The target was a DUF4189 domain-containing protein from Stenotrophomonas, and the sequence used may be one domain of it. Its site centred on an exposed β-strand edge, with an arginine-rich sheet surface on one side and a helix on the other.

Target sequence: MSALTKIVIVSTLFLSAATFAQQPGSVQYNTVYLPGHGVGDTKAPPAKWGAWARGDDRTLGITFDGRTEDEAKALAVADCQAKGSKNCLPMETFFNTCALVAAGPSNRIIQTSNRGLPWGRRQALTACGDDCKIVVEGCALP

Starting minibinder, 81 residues: MEEEYELEFRVRLEEFPIYSTELSEVYGDVDVYISPGDDDYIEMRFVSPNKEKLKEIAKILLDIADSNDSDDDDFFVSLRD

Computed backbone of the complex, before any changes:
């Protein structure tokens, strides 16, 4: 029982989370999980949304230009379809942040970065491995 | 669309390279989403229709955690469908 105190694998839920991009994380942190934070001096900037979509052949579509989460999903799906993929579905959204894909012969990392693109590139390549390159990058920023 | 499973893993940023060295050998066709968490952490999501592959990745993560940390309150792994 090497990990008694920290590791609980709980398989309690739940299929409908197939595309729930509102997970606790940096992507939605500034909008969903900071209500009332910085009371009086916090003014949410206009959100700029991005999204990923994936088709049957694992082709990724992406946008950085959504004015809403739903618009970003639709634009990402359209990008996936324009690349010739079938059954493109939205996979994840992000807002007011940057995103990157690192890919190699057998690996693919989809990385968001709240520290800009240079940090994001290094992080994504570290995760992906030595044979990887950045194949997509951009920012959904106001 | 086939059912997909999700494995979540959270680790301190300074420790992440230890994990990524071994993980990069085994991701395969699993979709891997990584985002910054709090200041010192990153969060990873592994998405695949192959539940057994995700269990294999989870075992690797746990083995690395045992080798390098005896007490990490923020190490969290969950598998959901």
């Amino acid at each position: 029982m090497s990990a008694l105190t920290k590791i609980v694998i709980v398989s309690t839920l739940f299929l409908s989370a197939a595309t729930f991009a509102q997970q606790p994380g940096s992507v939605q942190y500034n909008t969903v999980y900071l209500p009332g934070h910085g009371v009086g001096d916090t003014k949410a900037p206009p959100a700029k949304w991005g999204a990923w979509a994936r088709g049957d052949d694992r082709t990724l579509g992406i946008t950085f230009d959504g004015r809403t989460e739903d618009e970003a999903k639709a634009l990402a799906v359209a990008d996936c379809q324009a690349k010739g993929s079938k059954n493109c579905l939205p996979m994840e959204t992000f807002f007011n942040t940057c995103a990157l894909v690192a890919a190699g012969p057998s690996n693919r990392i989809i990385q968001t970065s709240n520290r800009g693109l240079p940090w994001g590139r290094r992080q994504a390549l570290t995760a992906c491995g030595d044979d990887c390159k950045i194949v997509v990058e951009g920012c959904a920023l106001p | 669309m086939e059912e997909e499973y999700e494995l979540e893993f959270r680790v301190r940023l300074e420790e992440f390279p230890i994990y990524s060295t071994e993980l990069s050998e085994v991701y395969g066709d699993v979709d891997v989403y990584i985002s910054p968490g709090d200041d010192d952490y990153i969060e990873m999501r592994f998405v695949s229709p192959n539940k057994e592959k995700l269990k294999e990745i989870a075992k690797i993560l746990l083995d690395i955690a045992d080798s390098n940390d005896s007490d990490d309150d923020d190490f969290f792994v969950s598998l959901r469908d």

At the start, binder strand 2 extended the target's sheet, with Val32 and Ile34 making backbone hydrogen bonds along target Ile110 to Thr112. Binder Asp31 formed salt bridges with target Arg54, Arg58 and Arg108, while binder helix 1 lay against the target helix running from Trp119 to Ala127.

All structures and outcomes here reflect a computed view of the interface, and none was measured in a laboratory. Each design was compared with the parent sequence, meaning the best one up to that point.

## Design 1: positions 32, 39 and 76

Val32→Ala + Asp39→Trp + Phe76→Tyr greatly reduced predicted binding. Alanine kept the backbone pairing with target Ile110 but was too short to cover target Ile109 as valine had. Binder residue 39 lost its backbone hydrogen bond to target Arg115, and neither new aromatic ring found a lasting partner. Poorer packing beside the paired strands was a plausible cause, though not an isolated one.

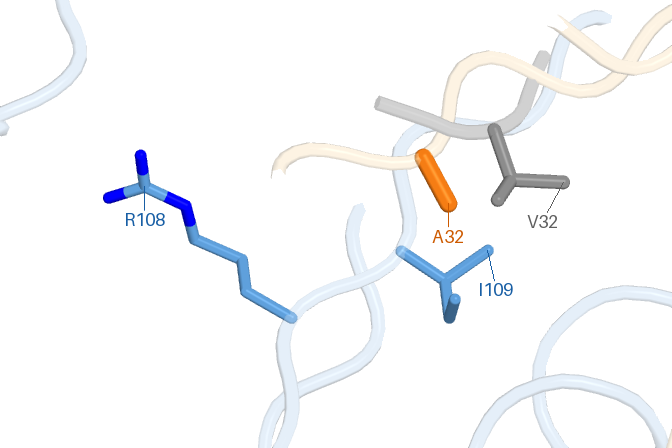
Val32→Ala beside target Arg108 and Ile109, with the old side chain gray, the new one orange and target residues blue. Throughout, dashed lines are the polar contacts of just the one model drawn; the description keeps to bonds found in a majority of the models.

## Design 2: positions 2 and 28

With Glu2→Ile + Gly28→Ala, the modelled interaction got weaker. Binder residue 2 had no stable contact in either form, and residue 28 still only grazed target Ser106 and Asn107. The pose shifted, however, and binder Tyr27 lost its hydrogen bond to the backbone of target Ala127. Replacing a flexible glycine may have disturbed that loop in this parent.

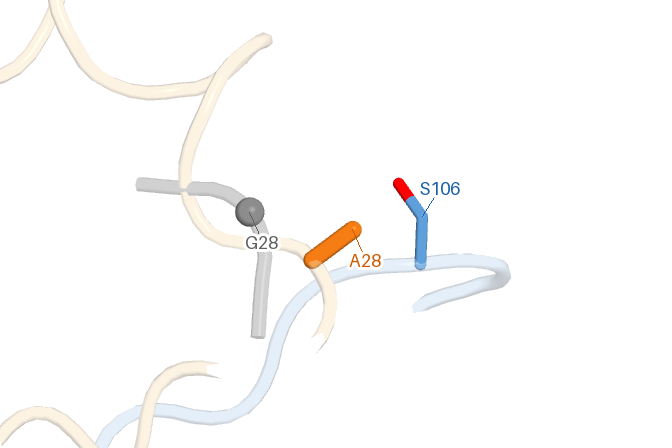
Gly28→Ala near target Ser106.

## Design 3: positions 30 and 33

The calculation disfavored Val30→Ile + Tyr33→Phe, both in strand 2. Binder residue 30 stayed at the fringe of target Arg58 and Arg108. Phenylalanine retained tyrosine's packing against target Glu92 and Ile110 and also reached target Trp52, as did binder Asp31. These contacts did not explain the decline.

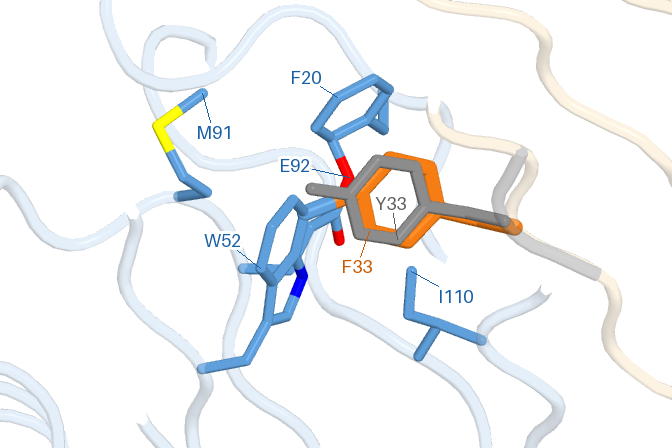
Tyr33→Phe among target Trp52, Met91, Glu92 and Ile110.

## Design 4: positions 36 and 62

Pro36→Leu + Leu62→Met was expected to reduce affinity. At the end of binder strand 2, proline had rested against target Ser113, Asn114 and Trp119; leucine kept the tryptophan but traded the others for target Arg115. Met62 in binder helix 2 reached target Ile7, and binder Asp38 and Asp40 gained polar contacts. Proline's compact, rigid ring may have been worth more than these additions.

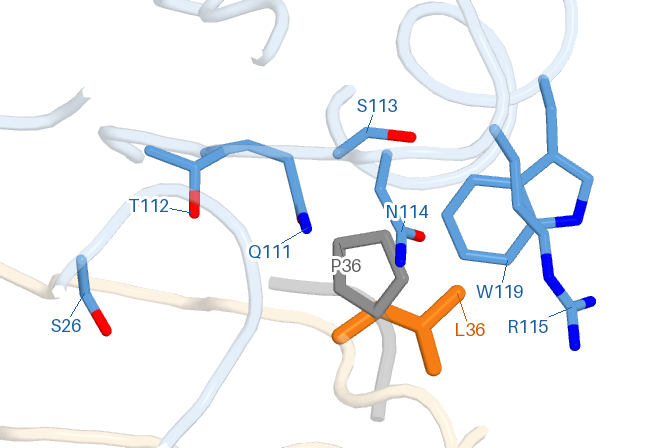
Pro36→Leu with target Ser113, Asn114, Arg115 and Trp119.

## Design 5: positions 24 and 77

Ser24→Arg + Val77→Leu improved predicted binding, and both substitutions entered the parent sequence. In binder helix 1, arginine preserved the backbone hydrogen bond to target Asn107, while its long side chain bonded to the backbone of target Thr126 and lay across Cys128 and Gly129. Binder Ile42 also met target Gln123. Since Leu77 in binder strand 4 had no persistent contact, arginine was the likelier contributor.

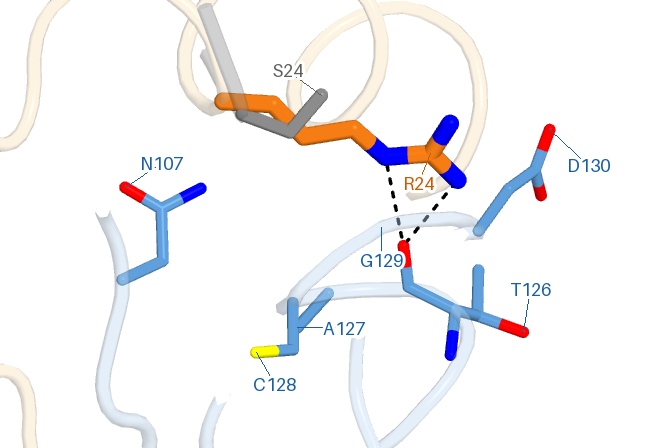
Ser24→Arg beside target Asn107, Thr126, Cys128 and Gly129.

## Design 6: positions 27 and 42

The modelled interaction weakened with Tyr27→Leu + Ile42→Val. Leucine still touched target Asn107 but no longer reached Ile109, and it had no hydroxyl to bond with the backbone of target Ala127. The shorter valine in binder strand 3 lost target Gln123. Either loss of reach could have mattered.

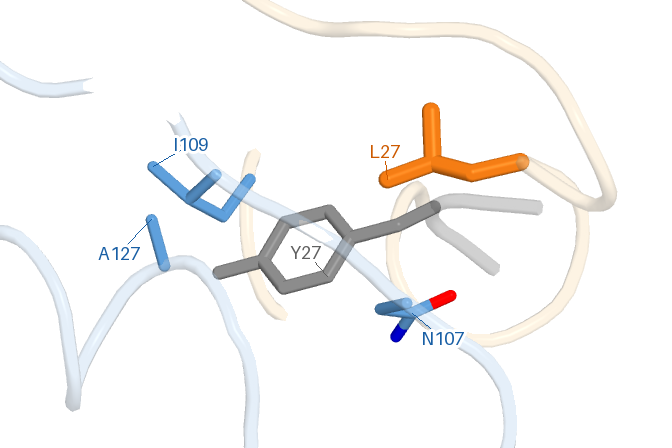
Tyr27→Leu with target Asn107, Ile109 and Ala127.

## Design 7: positions 34 and 40

Ile34→Phe + Asp40→Asn left predicted binding essentially unchanged, so the parent sequence stood. Phenylalanine maintained the strand's backbone bonds and its contact with target Ile109, while exchanging packing against target Gln111 for Ala127. Binder Phe16 and Tyr27 lost their hold on that alanine as binder Ser20 gained one, and residue 40 remained peripheral. Gains and losses appeared to cancel.

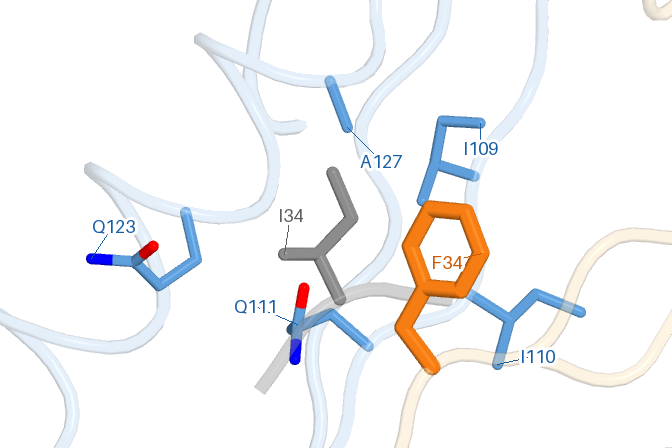
Ile34→Phe among target Ile109, Gln111, Gln123 and Ala127.

## Design 8: positions 16, 27 and 32

Phe16→Glu + Tyr27→Arg + Val32→Thr was strongly disfavored by the calculation. Glutamate gave up the ring's packing against target Gln123 and Ala127, and arginine kept tyrosine's contacts except for target Asn107. Threonine retained valine's contacts but put a hydroxyl beside target Ile109. Binder Leu13 also left target Trp119. Together, the polar replacements probably suited this largely nonpolar patch poorly.

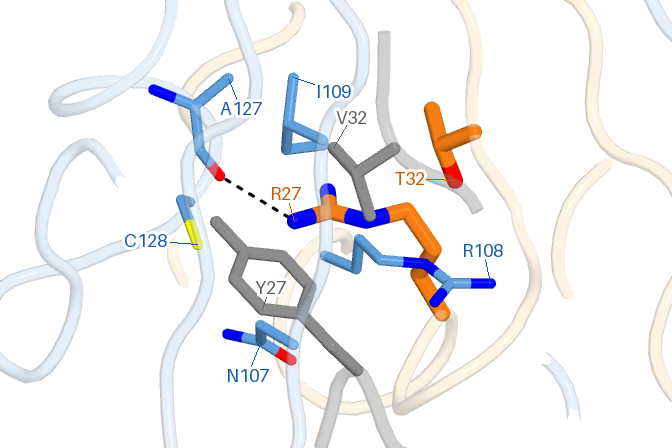
Tyr27→Arg + Val32→Thr near target Asn107, Ile109 and Ala127.

## Design 9: positions 1 and 33

After Met1→His + Tyr33→Ala, predicted binding fell sharply. Tyrosine had packed against target Glu92 and Ile110, whereas alanine made only glancing contacts, and the binder adopted a different pose. The terminal methionine had merely brushed target Asn87 and Leu89, and histidine held no contact. The missing ring was therefore the more likely cause, suggesting that it helped to orient strand 2.

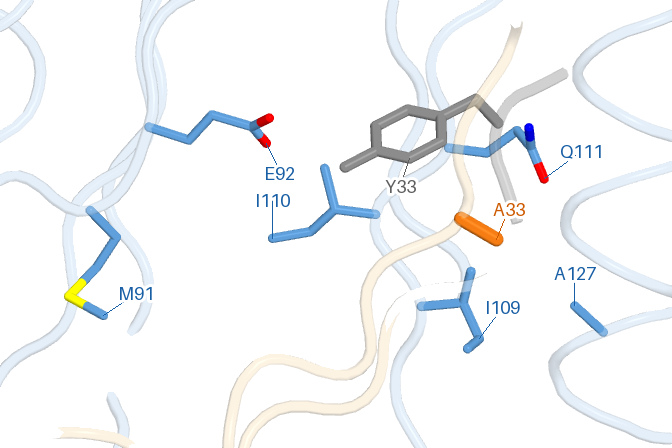
Tyr33→Ala with target Met91, Glu92 and Ile110.

## Design 10: positions 29, 36 and 42

Asp29→Trp + Pro36→Asn + Ile42→Leu made the modelled interaction much weaker. Binder residue 29 lost its backbone hydrogen bond to target Arg58, and residue 42 separated from target Gln123. Asparagine replaced proline's packing against target Ser113 and Asn114 with a hydrogen bond to Asn114 and contact with Trp119. Binder Leu13 and Phe16 also left the target helix, although Tyr19 reached it, so the damage seemed spread across the interface.

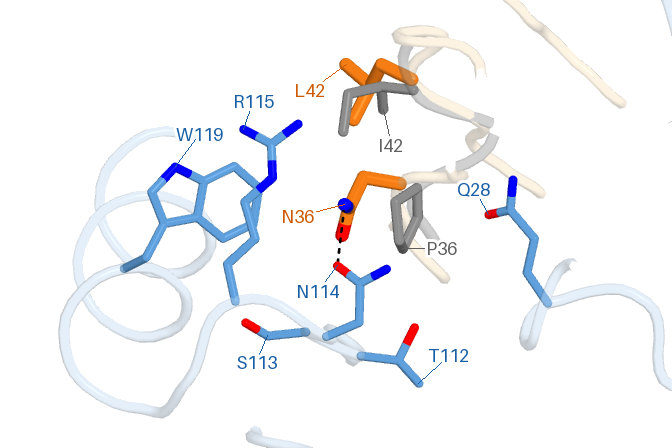
Pro36→Asn + Ile42→Leu near target Ser113, Asn114 and Trp119, with the old binder laid onto the new pose.

## Design 11: positions 24 and 35

Arg24→Lys + Ser35→Gly was expected to reduce affinity substantially. Lysine kept the positive charge and the backbone bond to target Asn107, but lost arginine's contacts with target Thr126, Cys128 and Gly129. This suggested that the guanidinium group's shape and hydrogen bonding mattered beyond its charge. Binder residue 35 had little contact either way, although glycine could also have loosened strand 2.

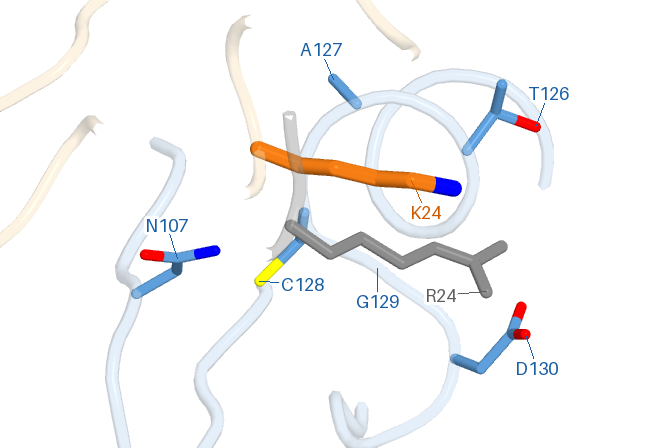
Arg24→Lys beside target Asn107, Thr126, Cys128 and Gly129.

## Design 12: positions 16, 31 and 80

The calculation heavily disfavored Phe16→Leu + Asp31→Ser + Arg80→Leu and yielded no reliable placement of the binder. In the parent sequence, Asp31 had paired with target Arg54, Arg58 and Arg108, Phe16 had covered target Gln123 and Ala127, and Arg80 had lacked a regular partner. Removing the negative charge from that arginine cluster was a likely cause, but its share could not be separated.

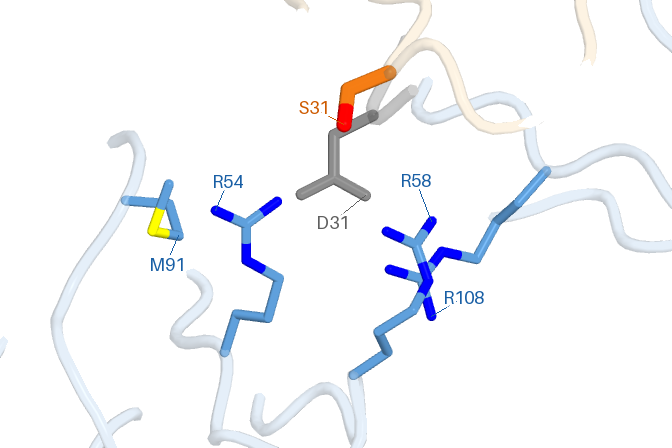
Asp31→Ser with target Arg54, Arg58 and Arg108.

## Design 13: positions 13, 16 and 32

With Leu13→Ile + Phe16→His + Val32→Asp, predicted binding was far weaker and the pose too uncertain to interpret. The original side chains had all made packing contacts: leucine with target Trp119, phenylalanine with target Gln123 and Ala127, and valine with target Ile109. Aspartate forms strands poorly and is costly to bury, so it may have disrupted the pairing, with the helix substitutions possibly adding to the loss.

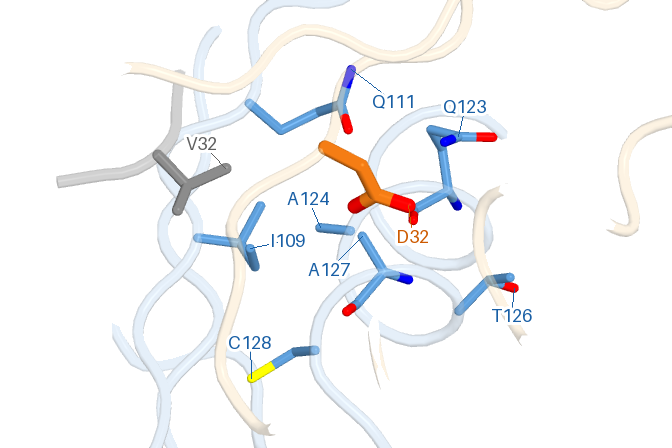
Val32→Asp near target Ile109, Gln111 and Ala127, with the variant laid onto the earlier design's pose.

## Design 14: positions 4, 20 and 37

Glu4→Leu + Ser20→Ile + Gly37→Asp strengthened the modelled interaction, and all three substitutions were carried forward. Leucine exchanged a salt bridge with target Arg54 for packing against that arginine and target Met91. In binder helix 1, isoleucine settled onto target Thr126 and Ala127, which serine had scarcely reached. Asp37 made no lasting contact.

As the pose adjusted, binder Val32 added backbone pairing with target Arg108, and binder Tyr33 reached target Trp52. The added packing and longer pairing apparently outweighed contacts lost by binder Leu13, Phe16 and Arg24, though no single substitution could be credited.

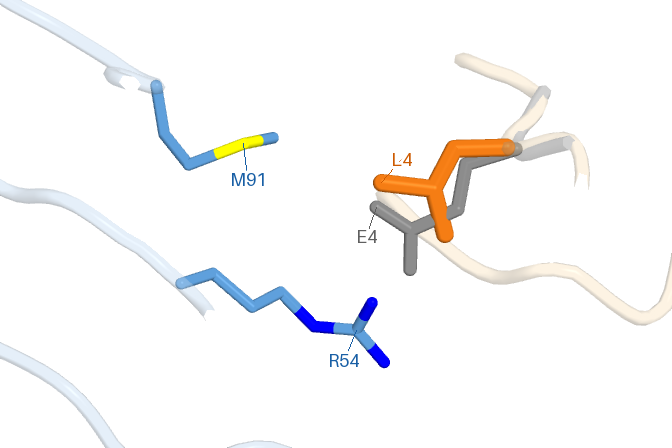
Glu4→Leu beside target Arg54 and Met91, with the old binder laid onto the new pose.

## Design 15: positions 35 and 38

Ser35→Ile + Asp38→Gly made little difference to expected affinity and was not retained. Isoleucine replaced a hydrogen bond to target Thr112 with packing against target Val39, while the loop glycine only skimmed target Asn114. Binder Pro36 gained target Thr112, but binder Tyr33 lost target Trp52 and Met91. The exchange seemed roughly even.

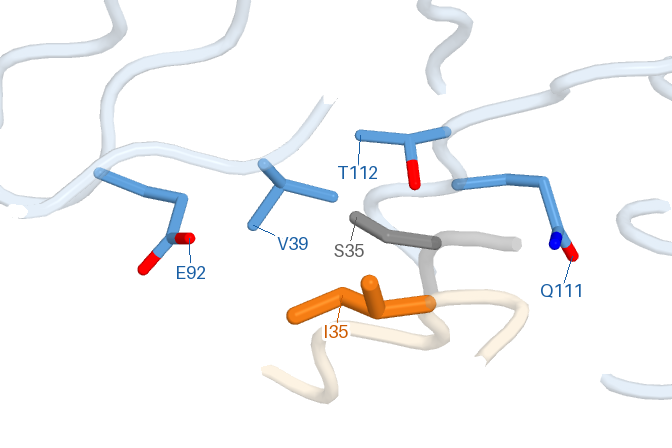
Ser35→Ile with target Val39, Glu92, Gln111 and Thr112.

## Design 16: positions 29 and 33

For Asp29→Gly + Tyr33→Phe, predicted binding was about the same, and the parent sequence stayed. Glycine formed a backbone hydrogen bond with target Ser106, and phenylalanine reproduced tyrosine's packing against target Trp52, Met91, Glu92 and Ile110. The hydroxyl thus appeared dispensable here. The decline in design 3 may instead have reflected Val30→Ile or the different parent.

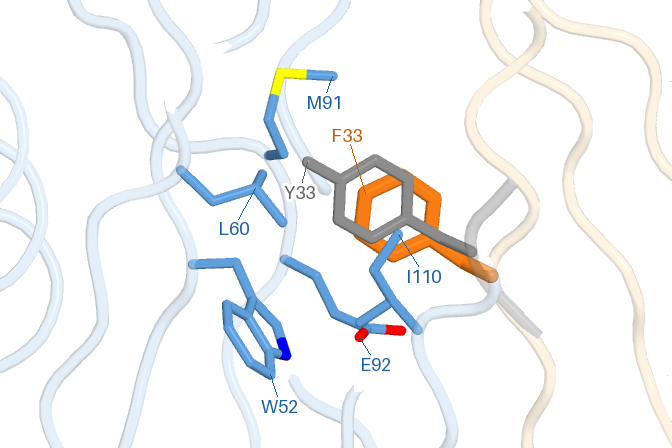
Tyr33→Phe among target Trp52, Leu60, Met91, Glu92 and Ile110.

## Design 17: positions 2, 28 and 35

Glu2→Ile + Gly28→Ala + Ser35→Ile was neither favored nor disfavored by the calculation, and was not adopted. Binder Ile2 engaged target Asp56, Ala28 remained marginal, and Ile35 lost serine's hydrogen bond to target Thr112. Binder Asp29 gained bonds to target Arg58 and Ser106, while binder Ile20 and Tyr33 lost some packing. The first two substitutions had been disfavored in design 2, so their effect seemed to depend on the surrounding sequence.

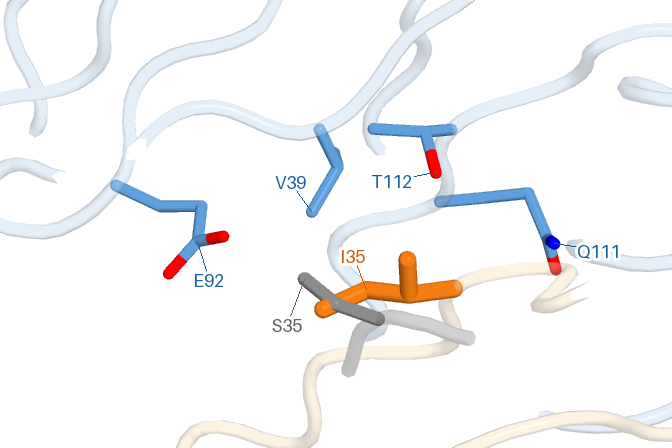
Ser35→Ile near target Val39, Glu92, Gln111 and Thr112.

## The resulting binder

The best sequence was design 14, carrying Glu4→Leu + Ser20→Ile + Ser24→Arg + Gly37→Asp + Val77→Leu. Its predicted binding was far better than that of the starting design, and its interface was modelled with confidence.

Final sequence: MEELYELEFRVRLEEFPIYITELREVYGDVDVYISPDDDDYIEMRFVSPNKEKLKEIAKILLDIADSNDSDDDDFFLSLRD

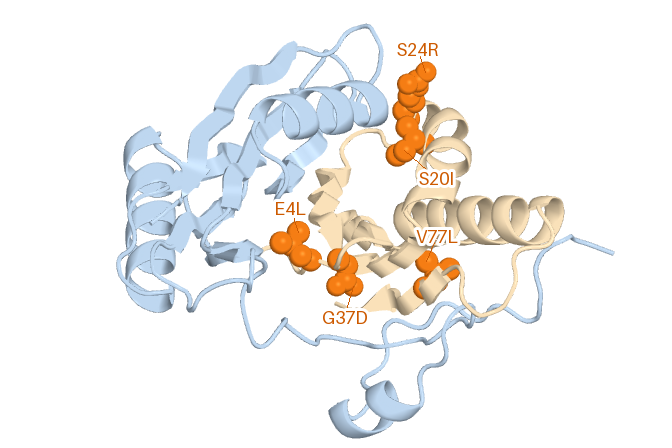
The whole final complex, with the target pale blue, the binder pale orange and side chains that differ from the start as orange spheres.

## What the predictions favored

The predictions favored a binder strand paired through Val32 and Ile34 with the target edge from Arg108 to Thr112, with nonpolar side chains covering target Ile109. On the strand's other face, they favored an acidic residue 31 among the target arginines and an aromatic residue 33 over target Trp52, Met91 and Ile110. Phenylalanine was tolerated at binder position 34 and, in one setting, at 33. Designs keeping Pro36 near target Asn114 and Trp119 fared better than those replacing it, while position 35 accepted serine or isoleucine.

Around that strand, the preferred binder used Arg24 and Tyr27 to hydrogen-bond with the backbone at the end of the target helix. It added hydrophobic packing through Ile20 against that helix and Leu4 against target Arg54 and Met91.

The calculation disfavored designs with a small or polar residue 32, no ring at 33, no charge at 31, lysine at 24, glycine at 35, or leucine or arginine at 27. Replacements of binder Phe16 also accompanied large predicted losses, although it was not among the final contacts. Because every design combined substitutions, these preferences for individual positions remained inferences.